# Tuning a minibinder against an HTH HARE-type domain protein

The target, an HTH HARE-type domain-containing protein from Eubacteriales: MKFSSNTELARHLIQKFMSDGEVHSKSDIIDYVFSESKKYELRGDMTLSIVSNAIQKMLYNDKTPYIAVRRGEYKLNNSLLREPTPYEKAYKILENARERLRSCFVITLSDSGLDVDALKSVIQRANKIDKLLDDAIQEAEKGQQEMGEQETKETEQQELEGGMQMKL

The starting binder, 63 residues long: MKEYKVEQPLVDTEEEAKAYIKENIDKPQLVVFGDKALLLTPDKKLYKIDAENDYKPVEVELN

Folding the sequences together gives this model.
Amino acid sequence: MKFSSNTELARHLIQKFMSDGEVHSKSDIIDYVFSESKKYELRGDMTLSIVSNAIQKMLYNDKTPYIAVRRGEYKLNNSLLREPTPYEKAYKILENARERLRSCFVITLSDSGLDVDALKSVIQRANKIDKLLDDAIQEAEKGQQEMGEQETKETEQQELEGGMQMKL
Amino acid sequence: MKEYKVEQPLVDTEEEAKAYIKENIDKPQLVVFGDKALLLTPDKKLYKIDAENDYKPVEVELN
Repeated sequence: MKFSSNTELARHLIQKFMSDGEVHSKSDIIDYVFSESKKYELRGDMTLSIVSNAIQKMLYNDKTPYIAVRRGEYKLNNSLLREPTPYEKAYKILENARERLRSCFVITLSDSGLDVDALKSVIQRANKIDKLLDDAIQEAEKGQQEMGEQETKETEQQELEGGMQMKL
Repeated sequence: MKEYKVEQPLVDTEEEAKAYIKENIDKPQLVVFGDKALLLTPDKKLYKIDAENDYKPVEVELN
């Protein structure tokens, strides 16, 4: 099968890898695409930029059938489309914001380029911003897990109450 | 003393940082990953900056 671009091929391979409905990490998806792309006629190098951009457009887009089950781990949603919960919406928004922020910073450095204090400050600021977003993503993930556990608890309690009524 | 603007992307790993620099070799980059970074200066020298080495730049090779 021939593809008009390496982006089209990357998208195809991501769909193929995710089609088993299992949970896959971002790095597993990247490794799969690089490994499998070698089986095709490429119009140039399959680059990490191409694969990462395809991942962003497919997995971070709230219009696609993929869901994040936890940080950096994704699966194809099952055959039932349902309205996403507030936590699932927040998770996708935060992941998209994190990816966009990771590529938007421009800083000013001295021509010497080796001012240790400036480099330290920039790296520490970048880490702080990324950690804050990461913490927010974890809070959304925790809230999603707590909602699922509460629903299970309520179902079990309803079944117990229903069973007691039947015994009476 | 002159100043220059440099894009500062963030990535997750050193491998991603090296790949980013290979794809963007024509302009200065400060690619951050965790508490480390790779700096490509305008004169095409590459430095690794690491919190474990008090952020002192160490010239490295891109491979």

The site spans a target strand (Phe105 to Leu109), the following loop, and a helical face including Leu119, Val122, Ile123 and Ala126. The binder's first strand pairs with the target strand, while its other strands and loops cover the helix.

All structures and binding effects here are computed; none are measured. Each variant is made from, and compared with, the best design so far, called the parent.

## 1. V6N, G34T, I49Y

Do V6N, G34T and I49Y improve recognition of the target?

Result: No, predicted recognition worsens sharply.

In the parent, binder Val6 touches target Leu109, Ile49 meets target Leu119 and Ile123, and Gly34 is peripheral. The variant cannot be placed reliably. Polar Asn or bulky Tyr may disrupt these hydrophobic contacts.

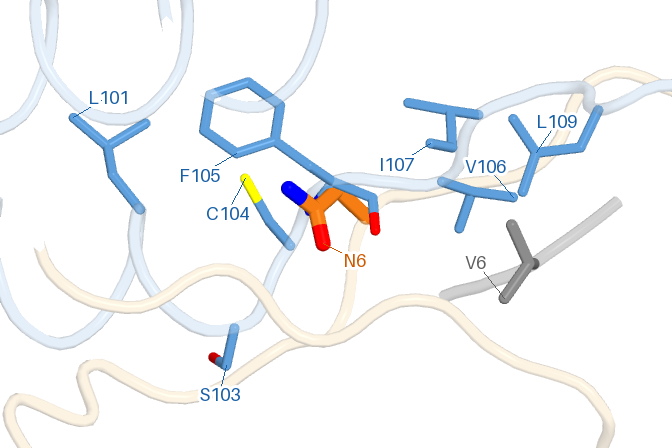
V6N, overlaid on the parent's pose near target Phe105, Ile107 and Leu109, with the old side chain gray, the new one orange and target residues blue. Each close-up shows one of several predicted models, with close polar atoms joined by dashes; the discussion ignores those that don't recur across predictions.

## 2. A19S, L30T, L39R

Are A19S, L30T and L39R harmful or helpful?

Result: Very harmful, the prediction suggests.

Binder Leu30 rests against target Leu119 and Val122, Leu39 grazes the same patch, and Ala19 makes no lasting contact. The variant's pose is uncertain, but a hydroxyl and a charge probably suit this greasy surface poorly.

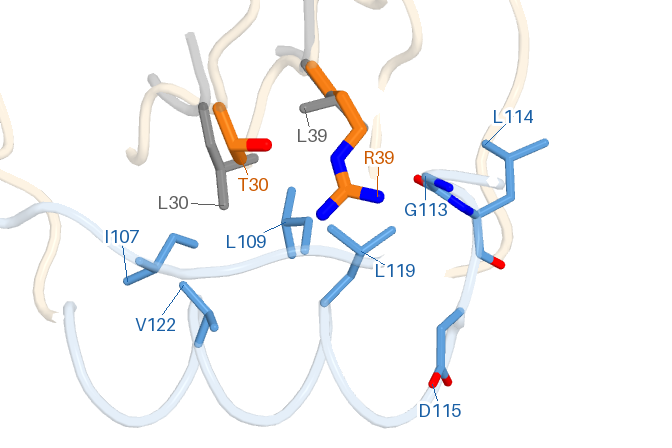
L30T and L39R, overlaid on the parent's pose near target Leu109, Leu119 and Val122.

## 3. E3D

Weaker or stronger: the binder with E3D?

Result: Weaker, as modelled.

Binder Glu3 lies against target Thr108. Asp keeps the charge but is one carbon shorter, so it may lose that contact, though no dependable pose confirms this.

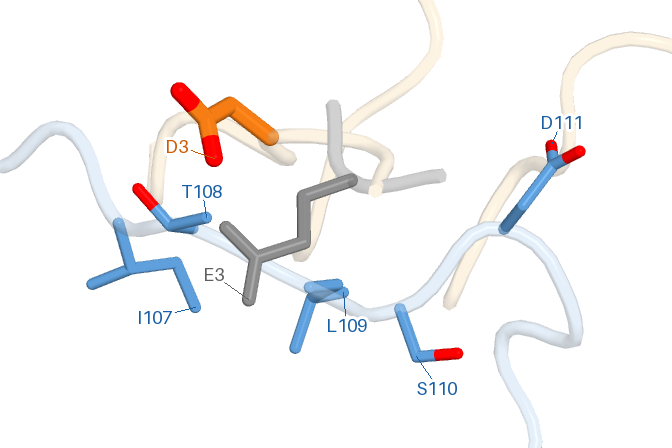
E3D, overlaid on the parent's pose beside target Thr108.

## 4. E3D, L10V, K36L

Does combining E3D, L10V and K36L improve recognition?

Result: No, computed recognition falls steeply.

Binder Leu10 touches target Arg102, Ala126 and Asp130, while Lys36 only brushes target Ile123. The variant finds no convincing placement. E3D already hurts alone, and the smaller Val may leave a gap at position 10.

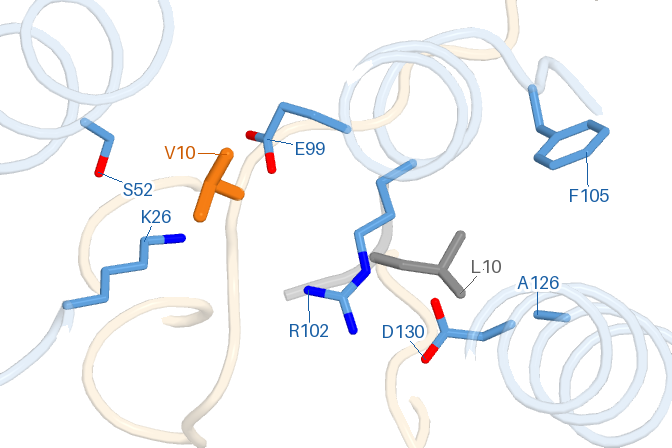
L10V, overlaid on the parent's pose near target Arg102, Ala126 and Asp130.

## 5. D12N, L39P

Is the pair D12N and L39P harmful or helpful?

Result: Harmful, according to the prediction.

Neutral Asn cannot keep binder Asp12's salt bridge to target Arg102. Proline, lacking a backbone NH, may also distort the binder strand carrying Leu39. With the pose unresolved, either could be responsible.

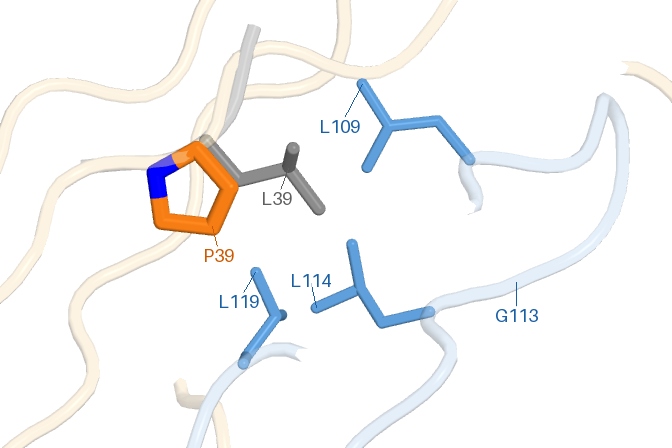
L39P near target Leu109, Leu114 and Leu119.

## 6. D54T, Y55N, P57K

Weaker or stronger: the binder with D54T, Y55N and P57K?

Result: Much weaker, by prediction.

In this binder loop, Tyr55 covers target Lys120 and Ile123, Pro57 meets target Leu114, and Asp54 skims target Val116. No reliable complex emerges. Trading two rings for polar side chains plausibly strips away hydrophobic cover.

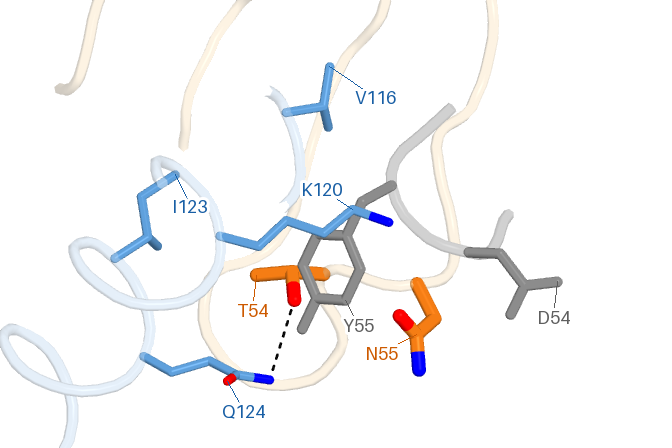
Y55N and D54T near target Val116, Lys120 and Ile123.

## 7. E3V, P9W, V32W

Do E3V, P9W and V32W give better recognition?

Result: No, modelled recognition is far poorer.

Binder Val32 fits against target Ile123 and Ala126, where Trp may be too large. The other swaps alter binder Glu3, against target Thr108, and Pro9, which hardly reaches the target. The variant's position is too uncertain to tell which matters.

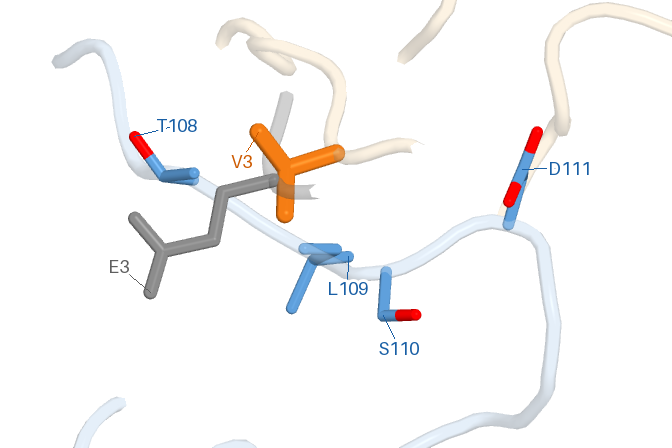
E3V beside target Thr108 and Leu109.

## 8. Y4H, E16L, D35E

Are Y4H, E16L and D35E harmful or helpful?

Result: Strongly harmful, in the model.

Binder Tyr4 makes a backbone hydrogen bond to target Leu109 and lies along target residues 109 to 111; binder Glu16 and Asp35 contribute little contact. The more polar His is a suspect, but there is no trustworthy pose to check.

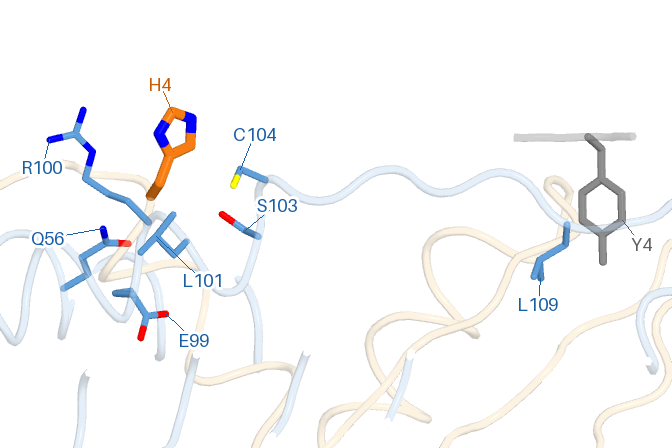
Y4H, overlaid on the parent's pose, with target Leu101, Cys104 and Leu109.

## 9. Q8F

Weaker or stronger: the binder with Q8F?

Result: Predicted stronger, and this variant becomes the parent.

Binder Gln8 touches target Phe105 and Val122 and hydrogen-bonds to target Arg125. Phe gives up that bond, keeps the backbone pairing with Phe105, and adds target Val106, Ile107 and Ala126. Some contacts at binder positions 2 and 4 disappear, but filling the hydrophobic space between the target's strand and helix seems worth more.

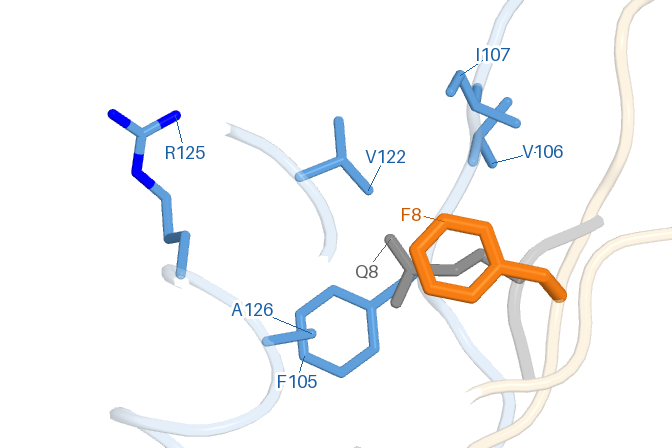
Q8F among target Phe105, Ile107, Val122, Arg125 and Ala126.

## 10. L10F, L39F, I49L

Do L10F, L39F and I49L improve recognition?

Result: No, predicted recognition drops heavily.

Binder Phe10 and Leu49 keep their predecessors' partners, and Phe39 adds target Leu114, although binder Leu30 loses target Ile107 and Pro42 loses target Asp111. These contacts do not explain so large a decline.

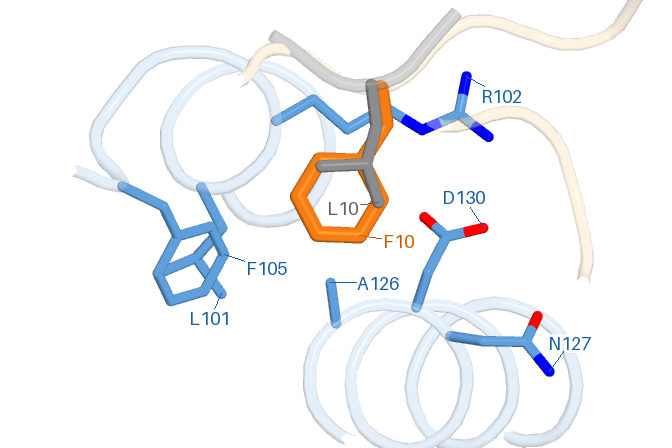
L10F near target Arg102, Phe105, Ala126 and Asp130.

## 11. P9A, L30E, Y55W

Are P9A, L30E and Y55W harmful or helpful?

Result: Very harmful, as computed.

Binder Leu30 now sits against target Ile107 and Leu119, where burying a Glu charge would probably be costly. Trp also enlarges the binder ring facing target Lys120, Ile123 and Gln124, while position 9 is marginal. The variant has no settled pose, so the cause stays open.

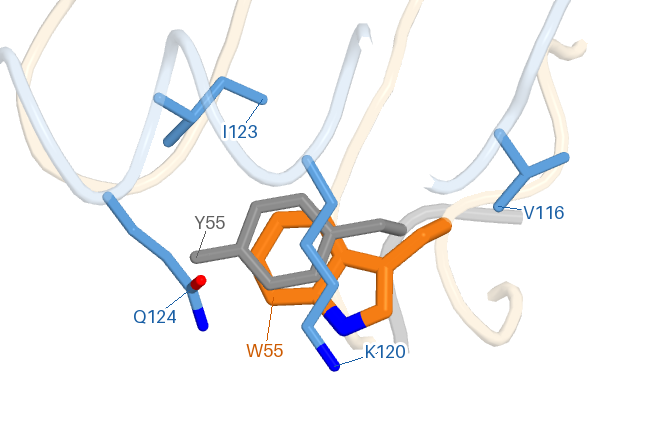
Y55W beside target Lys120, Ile123 and Gln124.

## 12. E7L, P9R, L10I

Weaker or stronger: the binder with E7L, P9R and L10I?

Result: Stronger, as modelled, and all three swaps pass into the new parent.

Binder Leu7 gains a contact with target Cys104 that Glu lacks. Arg9, like Pro, only skims the target, but restores a backbone NH to the binder's strand. Binder Ile10 keeps target Arg102 and Ala126 and gains Leu101, while losing Phe105, Asp130 and the backbone bond to Arg102. Better hydrophobic fit may explain the gain, though no swap is isolated.

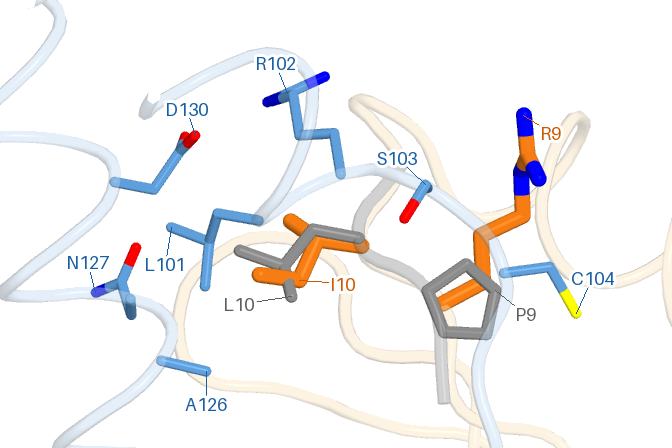
L10I and P9R near target Leu101, Arg102, Cys104 and Ala126.

## 13. E3S, D12E, L39F

Do E3S, D12E and L39F confer improved recognition?

Result: No, computed recognition worsens.

Binder Ser3 loosens the contact with target Thr108, Glu12 preserves the salt bridge to target Arg102, and Phe39 reaches target Leu109 and Leu114 as well as Leu119. Shortening position 3 may matter, as with E3D; the extra contacts bring no net benefit.

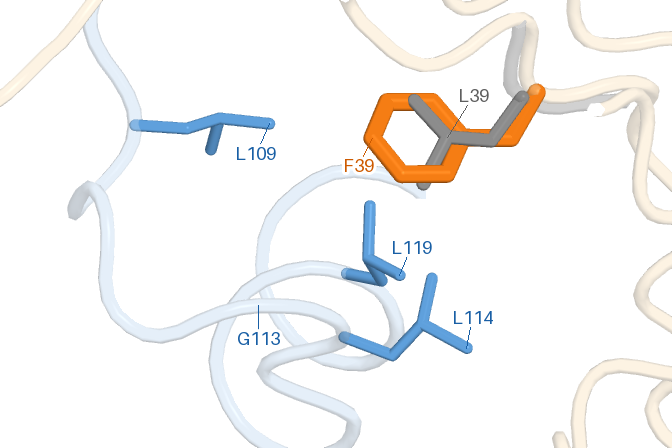
L39F among target Leu109, Leu114 and Leu119.

## 14. G34H, P57M

Are G34H and P57M harmful or helpful?

Result: Neither, the prediction suggests, so the parent stays.

Binder His34, like Gly, only brushes target Ile123 and Asn127. Met57 keeps target Leu114 and adds Leu119, but binder Tyr47 loses Leu114. The gain and loss may cancel.

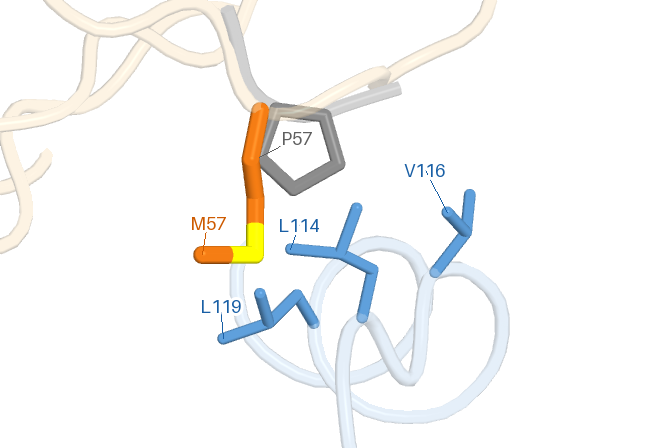
P57M near target Leu114, Val116 and Leu119.

## 15. I10F

Weaker or stronger: the binder with I10F?

Result: Far weaker, by prediction.

Binder Phe10 keeps target Arg102 and Ala126 but trades hydrophobic Leu101 for polar Asn127 and Asp130. The ring seems to fit less well than a branched aliphatic chain. This lone swap suggests that Phe10 also contributes to the decline in variant 10.

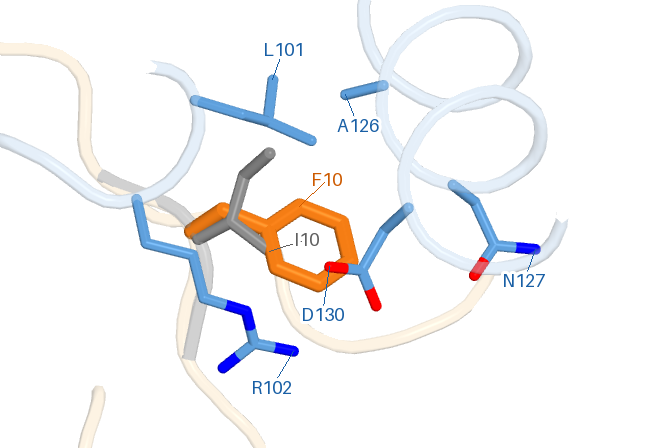
I10F near target Leu101, Arg102, Asn127 and Asp130.

## 16. R9S, I10Y, G34L

Do R9S, I10Y and G34L improve recognition?

Result: No, modelled recognition worsens greatly.

Binder Tyr10 hydrogen-bonds to target Asp130 but loses Leu101 and Arg102, while binder Ser9 and Leu34 make only glancing contact. New polar links to target Lys26 and Ser49, outside the site, suggest the binder has shifted. A ring at position 10 is again the likely problem.

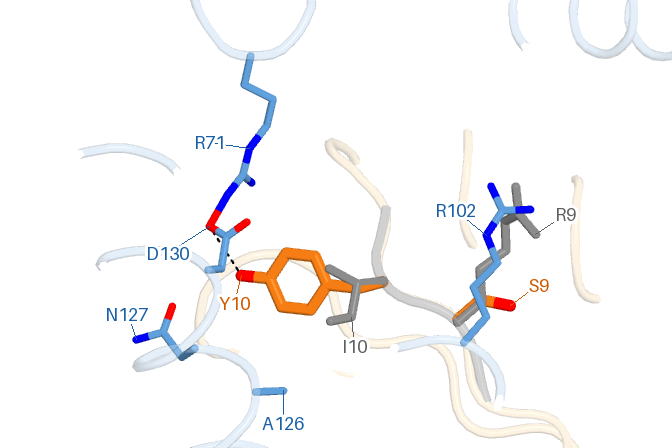
I10Y and R9S, with the parent overlaid on the variant's pose, near target Arg102, Ala126 and Asp130.

## 17. Y4L, Y55F

Are Y4L and Y55F harmful or helpful?

Result: Helpful, according to the prediction, and both are kept.

Binder Leu4 retains the backbone bond to target Leu109 and touches Ser112 in place of Tyr's broader contacts. Binder Lys2 gains a backbone bond to target Ser112. Binder Phe55 still covers target Lys120, Ile123 and Gln124, losing the hydrogen bond to Gln124. A smaller residue 4 may let the target loop settle closer, but the two swaps cannot be separated.

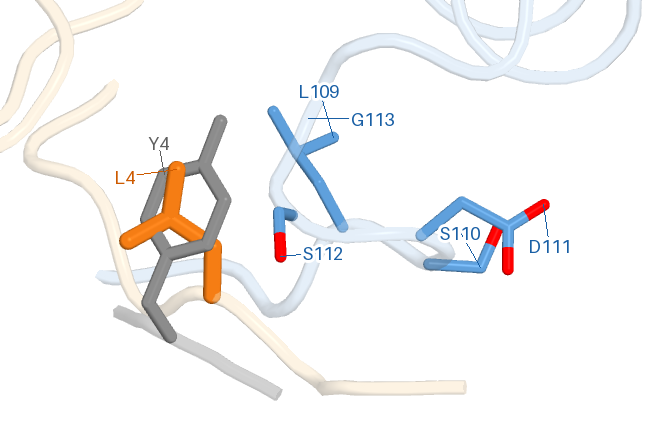
Y4L beside the target stretch from Leu109 to Gly113.

## What this target wants from a binder

Variant 17 is the best overall, carrying Y4L, E7L, Q8F, P9R, L10I and Y55F. It is predicted to bind far better than the starting design, with a confidently modelled interface.

Its sequence: MKELKVLFRIVDTEEEAKAYIKENIDKPQLVVFGDKALLLTPDKKLYKIDAENDFKPVEVELN

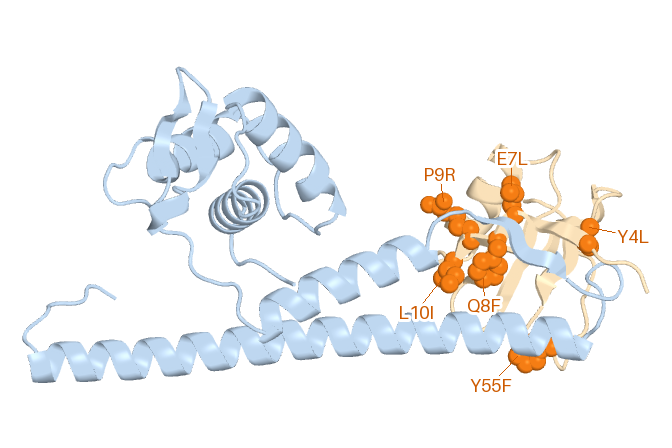
The final complex, with the target pale blue, the binder pale orange and side chains that differ from the start as orange spheres.

The predictions favor a binder strand whose positions 4, 6 and 8 pair through the backbone with target Leu109, Ile107 and Phe105. Phe at binder position 8, between the target's strand and helix, is the one gain traced to a single swap. Position 10 favors Ile, reaching target Leu101, over an aromatic ring. Leu at positions 4 and 7 has support only in combination. The best design also retains Glu3 against target Thr108 and an acid at position 12 for target Arg102.

Over the target's Leu109, Leu114, Leu119 and Ile123, the predictions favor moderate-sized hydrophobic residues at binder positions 30, 32, 39 and 49, with Phe at 55 and Pro or Met at 57. They disfavor shortening Glu3 and, on evidence from combined swaps, placing charges, polar groups or bulkier rings in this hydrophobic layer.